Antibody substitutions at the surface of the toxin CcdB

The target is the toxin CcdB from Enterobacterales: MSQFAVYKNRDRASAKRFPYLLDVQHDFLSSLATRMVIPLGLKTTSSLAEQERLILSFKIEEHEVLLMTPQMAGVTLSQLGEQVDDLGYCRDDIVGAMDFLLFGY

The starting binder is an antibody Fv: VH: QVELVQSGAEVKKPGESLKISCKGSGYTSFVDFAGWVRQAPGKGLEWMGEIYIYDGSTEYSPSFQGQVTISADKSISTAYLQWSSLKASDTAMYYCARTGEENGAFEYWGQGTLVTVSS VL: DIALTQPASVSGSPGQSITISCTGTSSDPRFMNYVSWYQQHPGKAPKLMIYEVNKRPSGVSNRFSGSKSGNTASLTISGLQAEDEADYYCSSYSKSTNLEVFGGGTKLTVL

Computed backbone of the complex, before any changes:
């Protein structure tokens, strides 16, 4: 598991709304029983709209998704499925979204 | 419109192998969990396990772990339930089910496959 | 060791309301947050009537409603009709184990 890896969501209860999970937990903290994730929701069905700095858009596999930053949560390792992508090249934008959510800048 | 079509009824002897299928059509979401549910004659529903068709990962009820194999072929939207050696106690109706387009519950059900195992 | 317990049978007259209970054995009350209810007529596949305690899928009559209190979920059928005579199963999905459990089923008779 690595920071900014994108996993399939194995939680049947939420996978329809959030098909993917973005790992935002630092690799130094990989011994914890959970990972901090931001869910990736389908752009076509999400209750949020793309918003500069907070709700970013990406393409994962062939699907347009939104970074659901306000829905950030800790999940058990069993909820993380196959890794399908890595958004490390978007690190500054993702960290910026988390900073905006938490601190308002 | 979502439709699940299961393979036909089977009459088998103890010790024989069997693989039954459940083909889906009309499902628009790629998020597709297929479950297998057993119903012995005159008895209730039992969840056997499920498969996330997209990546092939499975979960099994502890009661069925090691007893059956659940698999899928995502290119034809088909899930499978397989026994390597049938027992008379495997006589039951077997349903496949798939999650709803907007929920994680089993909204769509196949017609069932009756499996009869007798000597 | 997770189980769901239902009464074996219930009965009612046309036009009445009836309630079917489903009690979980888990010490985690969040387990009952994922209760679904299924209707099964003889010789037919189950039909999803309620998911996530109180949500109805498209096409299910508003005569069917769900609720929960503590470790007990309830399915209520108002305005009981002859076609409601069927077996009813609750189920719940454990988010922490990815396992699903069905209750033993309740036979509803319409007199």
């Amino acid at each position: 598991m690595s920071q900014f890896a994108v996993y399939k969501n194995r939680d049947r209860a939420s996978a329809k709304r959030f098909p993917y999970l973005l790992d935002v937990q630092h690799d130094f903290l990989s011994s914890l029983a959970t990972r901090m994730v931001i869910p990736l929701g389908l752009k076509t069905t999400s209750s949020l709209a793309e918003q500069e700095r907070l709700i970013l858009s990406f393409k994962i596999e062939e699907h347009e998704v939104l970074l659901m930053t306000p829905q950030m949560a800790g999940v058990t390792l069993s909820q993380l499925g196959e890794q399908v992508d890595d958004l490390g090249y978007c690190r500054d934008d993702i960290v910026g979204a988390m900073d905006f959510l938490l601190f308002g800048y | 419109q979502v439709e699940l079509v299961q393979s036909g009824a089977e009459v088998k002897k103890p010790g024989e192998s069997l693989k039954i299928s459940c083909k889906g059509s009309g499902y628009t979401s790629f998020v597709d969990f297929a479950g297998w549910v057993r119903q012995a004659p005159g008895k209730g529903l039992e969840w056997m396990g499920e498969i996330y068709i997209y990546d092939g990962s499975t979960e099994y009820s502890p009661s069925f772990q090691g007893q059956v194999t659940i698999s899928a072929d995502k290119s034809i939207s088909t899930a499978y339930l397989q026994w390597s050696s049938l027992k008379a106690s495997d006589t039951a109706m077997y349903y496949c089910a798939r999650t709803g387009e907007e929920n994680g519950a089993f909204e769509y059900w196949g017609q069932g496959t009756l499996v009869t195992v007798s000597s | 060791d997770i189980a769901l317990t239902q009464p074996a049978s219930v009965s009612g007259s046309p036009g009445q309301s009836i309630t079917i209970s489903c009690t979980g054995t888990s010490s985690d009350p969040r387990f009952m947050n994922y209760v679904s209810w299924y209707q099964q007529h003889p010789g037919k596949a189950p039909k999803l009537m309620i998911y996530e305690v109180n949500k109805r899928p498209s096409g299910v009559s508003n005569r069917f409603s769900g609720s929960k209190s503590g470790n007990t979920a309830s399915l209520t059928i108002s305005g009981l009709q002859a076609e409601d005579e069927a077996d009813y199963y609750c189920s719940s999905y454990s988010k922490s184990t990815n396992l699903e459990v069905f209750g033993g089923g309740t036979k509803l008779t319409v007199l």

The site centres on the CcdB stretch from Lys8 to Tyr20, which is rich in lysine and arginine, along with Leu42, His63 and residues between Thr76 and Glu82. Antibody residues carry H: for the heavy chain or L: for the light chain and are numbered sequentially along each; unprefixed residues belong to CcdB. All structures and outcomes here come from computation, with no affinity measured. Each variant is compared with the baseline, the best design so far.

If you try L:Y93W in the starting design, what do you anticipate for binding? Essentially no change is predicted. The antibody has no reliable placement on CcdB with either tyrosine or tryptophan at this CDR-L3 position, so there are no contacts to compare.

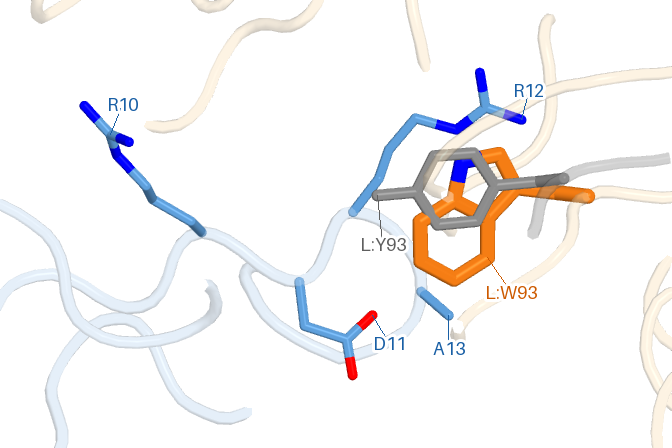
L:Y93W is shown near CcdB Arg10, Asp11, Arg12 and Ala13, with the old side chain gray, the new one orange and target residues blue. Here and below, any dashes link polar atoms that lie close in one sampled model; the discussion ignores those that don't recur across predictions.

True or false: L:Y93H strengthens binding. False; predicted binding is about the same. The smaller, more polar histidine ring also leaves the placement uncertain, and the starting design remains the baseline.

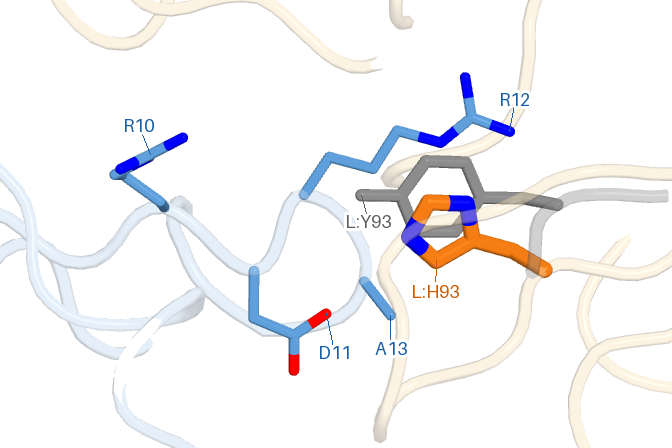
L:Y93H is shown near CcdB Arg10, Asp11, Arg12 and Ala13.

Does L:K95S strengthen or weaken the complex? It greatly strengthens the modelled complex. The antibody now takes a well-defined position, with L:Ser95 in CDR-L3 hydrogen bonding to Asp11. The lysine's contacts are unknown, but a long, positive side chain plausibly fits this basic stretch less well than a small hydroxyl does. L:K95S is carried forward in the new baseline.

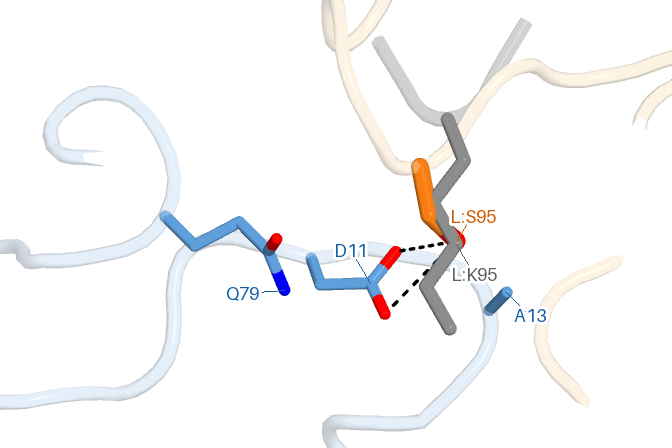
L:K95S is shown with CcdB Asp11, Ala13 and Gln79.

Assume H:Y27F is introduced. Is binding predicted to drop? No, it is predicted to stay level. H:Tyr27 in CDR-H1 hydrogen bonds to Lys16, whereas phenylalanine, lacking the hydroxyl, makes no lasting contact. The backbone hydrogen bond from H:Tyr54 to Lys8 also disappears, so neither bond seems essential. The baseline is unchanged.

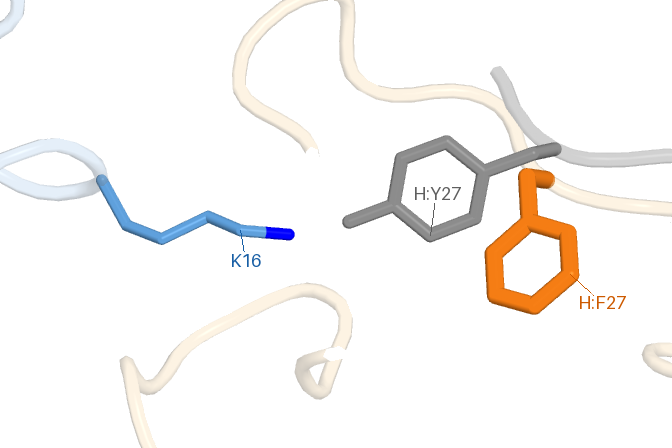
H:Y27F is shown beside CcdB Lys16.

What would you expect from H:D55R? A decline in predicted binding. H:Asp55 in CDR-H2 rests against Lys8. Arginine keeps that contact and forms salt bridges with Glu61 and Glu82, but brings its positive charge close to the lysine. That repulsion may outweigh the gains, together with the loss of H:Tyr54's bonds to Lys8 and Tyr20.

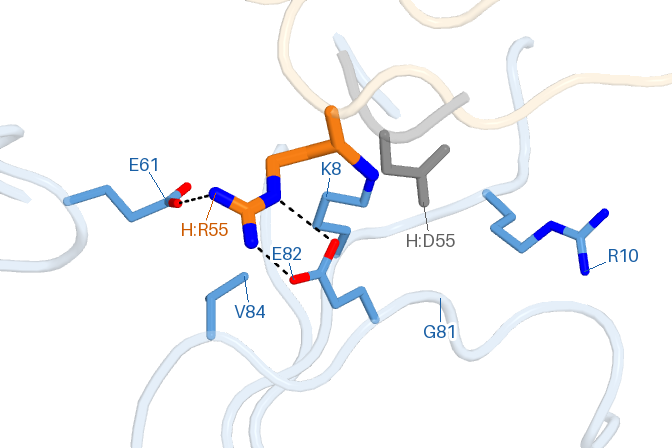
H:D55R is shown among CcdB Lys8, Arg10, Glu61 and Glu82.

True or false: H:F30P improves binding. False; computed binding is far weaker. H:Phe30 in CDR-H1 lies against Pro19, Leu42 and His63, a largely nonpolar patch. Proline reaches only the last two, and CDR-H2 loses hydrogen bonds to Lys8, Arg10 and Tyr20. Proline probably covers too little of the patch, and its constrained backbone may also distort the loop.

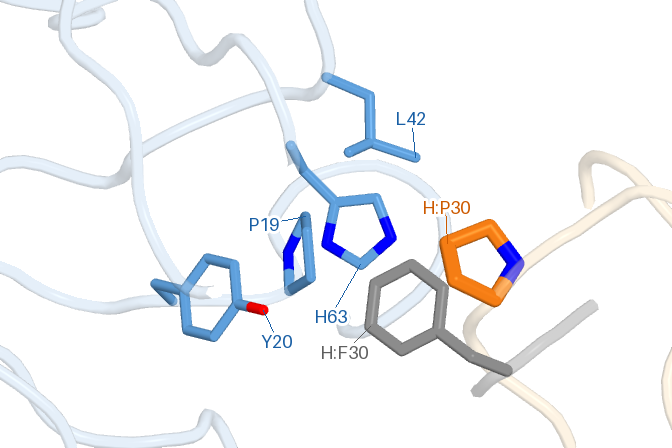
H:F30P is shown with CcdB Pro19, Tyr20, Leu42 and His63.

Does H:V31M make the complex stronger or weaker? Weaker, by prediction. Both residues at this CDR-H1 position touch Ala15, Lys16 and Pro19 and form a backbone hydrogen bond to Lys16, so the local contacts do not explain it. The longer methionine may nudge the neighbouring loop, where H:Tyr54 and H:Thr58 lose backbone bonds to Lys8 and Arg10, respectively.

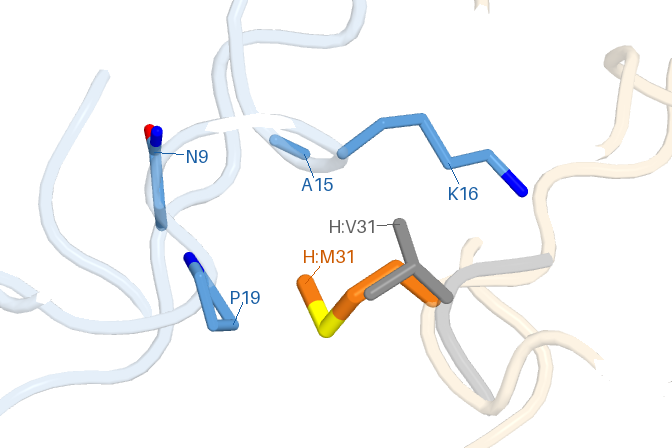
H:V31M is shown with CcdB Asn9, Ala15, Lys16 and Pro19.

Suppose L:Y93W is made again, now alongside L:Ser95. Is binding expected to fall? Yes, it is predicted to fall. L:Tyr93 packs against Arg12 and Ala13 and hydrogen bonds to the Arg12 backbone. Tryptophan keeps the packing but bonds to Asp11 instead, and H:Glu50 stops packing against Arg12. The larger ring seems to disturb the fit around this arginine, a cost that may have been hidden while the antibody lacked a settled position.

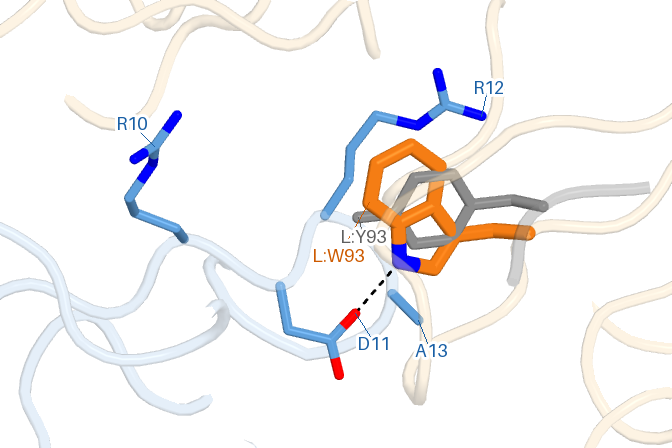
L:Y93W is shown with CcdB Arg10, Asp11, Arg12 and Ala13.

If you try H:Y54M, what outcome do you anticipate? Essentially no change in modelled binding. Like H:Tyr54 in CDR-H2, methionine touches Lys8 and bonds to it through the backbone. It gives up hydrogen bonds to Tyr20 and Glu61 and lies against Tyr20 instead. Either the exchange is even or those bonds add little. The baseline keeps its tyrosine.

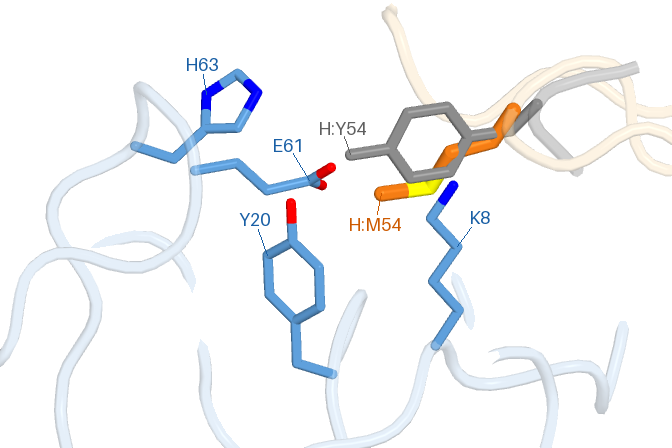
H:Y54M is shown with CcdB Lys8, Tyr20, Glu61 and His63.

True or false: H:F30M tightens binding. False; predicted binding weakens. Methionine retains phenylalanine's contacts with Pro19, Leu42 and His63 and even reaches Tyr20, while H:Tyr54 loses its hydrogen bonds. The decline is milder than with proline, suggesting that nonpolar bulk helps here but a flat, rigid ring suits the patch better than a flexible chain.

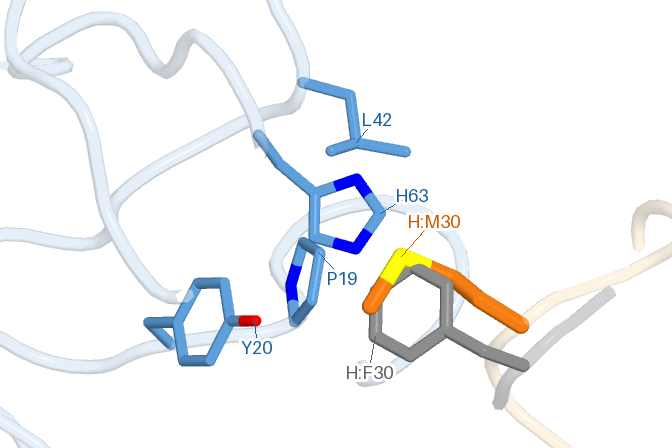
H:F30M is shown with CcdB Pro19, Tyr20, Leu42 and His63.

Does H:F33M strengthen or weaken the complex? It weakens the computed complex. H:Phe33 in CDR-H1 spans Arg10, Arg12 and Ala15, whereas methionine touches only Arg12, and hydrogen bonds from H:Tyr54 and H:Ser57 are lost. An aromatic face is a good partner for arginine, which may be why methionine cannot stand in.

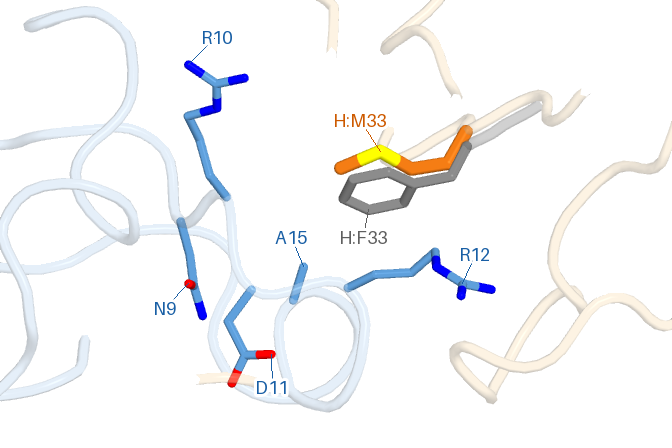
H:F33M is shown with CcdB Arg10, Arg12, Ala15 and their neighbours.

Assume H:D55W is introduced. Is binding predicted to drop? No, it is predicted to hold steady. Tryptophan keeps aspartate's contact with Lys8, leans on Tyr20 and hydrogen bonds to Glu61. Meanwhile H:Tyr54 lets go of Lys8 and Tyr20 and bonds to Glu62, so gains and losses may cancel. This tolerance of bulk suggests that arginine's difficulty here is its charge. The baseline stays as it is.

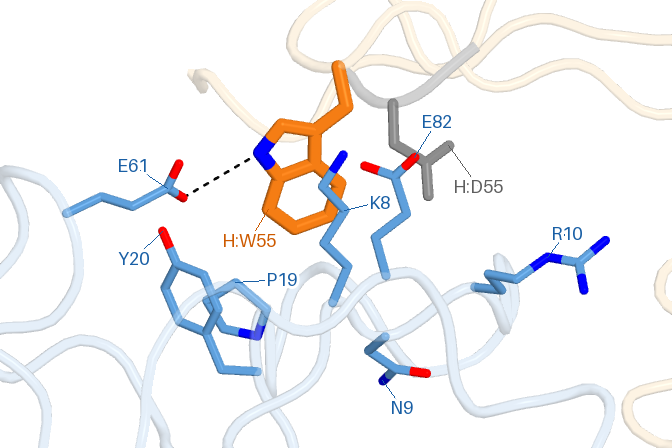
H:D55W is shown among CcdB Lys8, Arg10, Tyr20, Glu61 and Glu82.

What do you anticipate from H:F106N? A decline in computed binding. H:Phe106 in CDR-H3 sits against Arg12, which the small, polar asparagine scarcely reaches. Packing of H:Glu50 against Arg12 and of H:Asp55 against Lys8 is lost too. The ring probably forms one wall of an enclosure for the arginine.

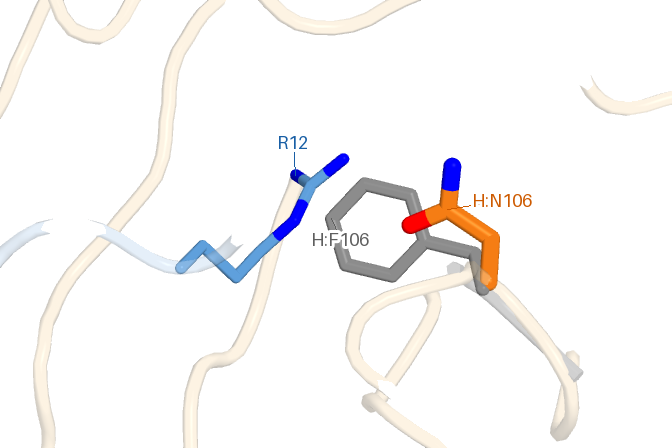
H:F106N is shown beside CcdB Arg12.

True or false: H:G104I strengthens binding. False; modelled binding is much weaker. Isoleucine preserves the backbone hydrogen bond that H:Gly104 in CDR-H3 makes to Arg12, and adds packing against Arg12 and Ala13. However, CDR-H2 loses bonds to Lys8, Arg10 and Tyr20. A branched side chain may crowd the interface or hinder a backbone shape that glycine adopts easily.

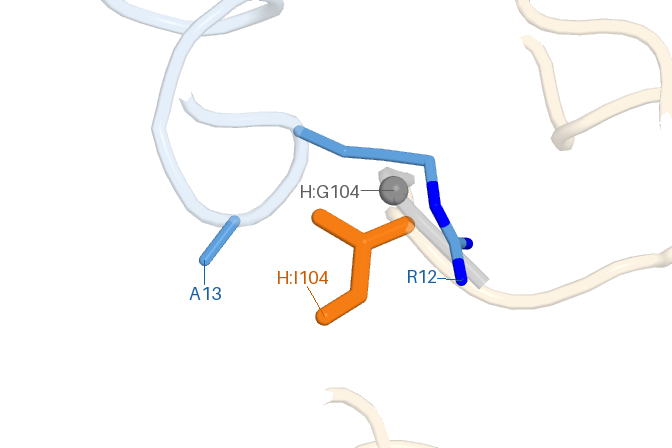
H:G104I is shown with CcdB Arg12 and Ala13.

Does H:Y54S strengthen or weaken the complex? It is predicted to strengthen it. Tyrosine's packing and backbone bond to Lys8, and its bonds to Tyr20 and Glu61, give way to a serine hydrogen bond to Lys8. Since methionine makes no difference here, the ring appears dispensable, and a short polar group may suit the lysine better. H:Y54S joins L:K95S in the baseline.

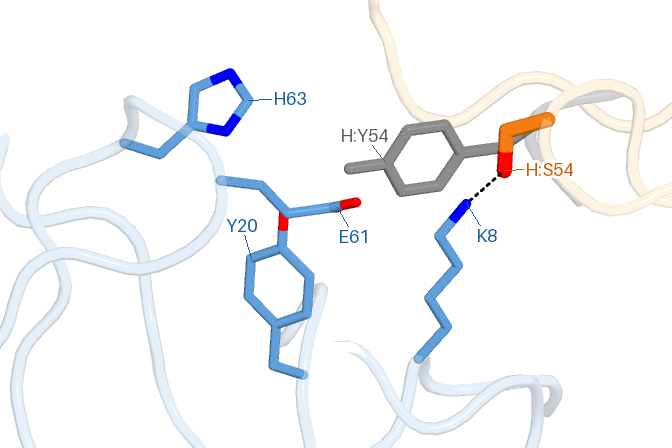
H:Y54S is shown with CcdB Lys8, Tyr20, Glu61 and His63.

Suppose H:S57G is introduced. Is binding expected to drop? No, it is predicted to rise. H:Ser57 in CDR-H2 rests against Arg10, while glycine only grazes it, and H:Asp55 gains a salt bridge with that arginine. Removing the side chain may supply the room or flexibility for the charges to pair. This substitution is kept.

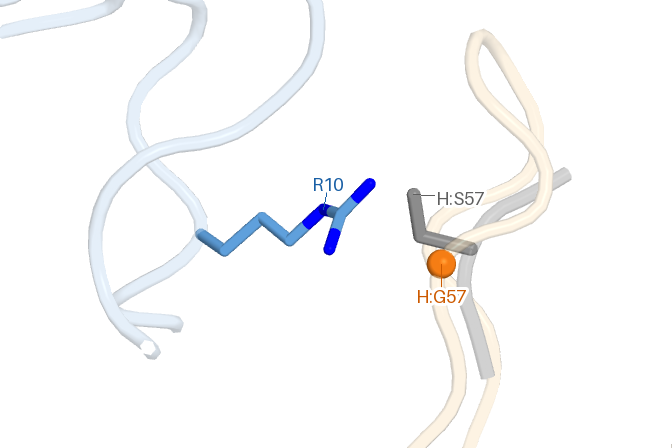
H:S57G is shown beside CcdB Arg10.

The best design overall is L:K95S + H:Y54S + H:S57G, which has a confidently modelled interface and is predicted to bind far better than the start: VH: QVELVQSGAEVKKPGESLKISCKGSGYTSFVDFAGWVRQAPGKGLEWMGEIYISDGGTEYSPSFQGQVTISADKSISTAYLQWSSLKASDTAMYYCARTGEENGAFEYWGQGTLVTVSS VL: DIALTQPASVSGSPGQSITISCTGTSSDPRFMNYVSWYQQHPGKAPKLMIYEVNKRPSGVSNRFSGSKSGNTASLTISGLQAEDEADYYCSSYSSSTNLEVFGGGTKLTVL

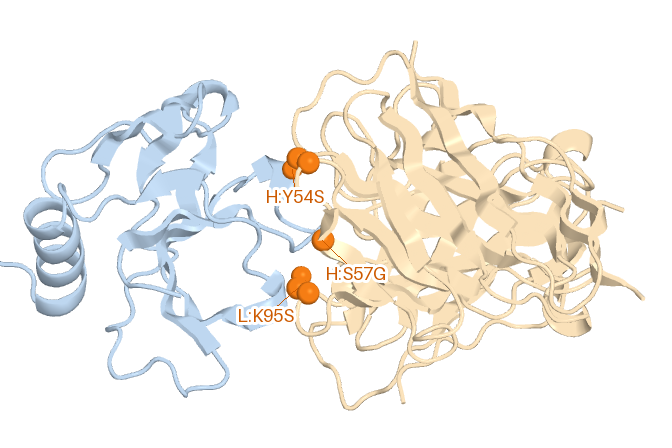
The whole final complex shows CcdB in pale blue and the antibody in pale orange, with side chains that differ from the start as orange spheres.

The predictions favor a binder that surrounds CcdB's Arg12, with aromatic rings at H:Phe33, H:Phe106 and L:Tyr93, salt bridges from H:Glu50 and L:Glu100, and a backbone bond from H:Gly104. They also favor the ring of H:Phe30 on the patch formed by Pro19, Tyr20, Leu42 and His63, and the compact H:Val31 against Ala15 and Lys16.

Around that core, they favor small residues: L:Ser95 bonding to Asp11, H:Ser54 bonding to Lys8, and H:Gly57 beside the salt bridge between H:Asp55 and Arg10. They weigh against positive side chains at L:95 and H:55, loss of the rings at H:30, H:33 and H:106, and extra bulk at H:31, H:104 and L:93, even where the replacement makes new contacts.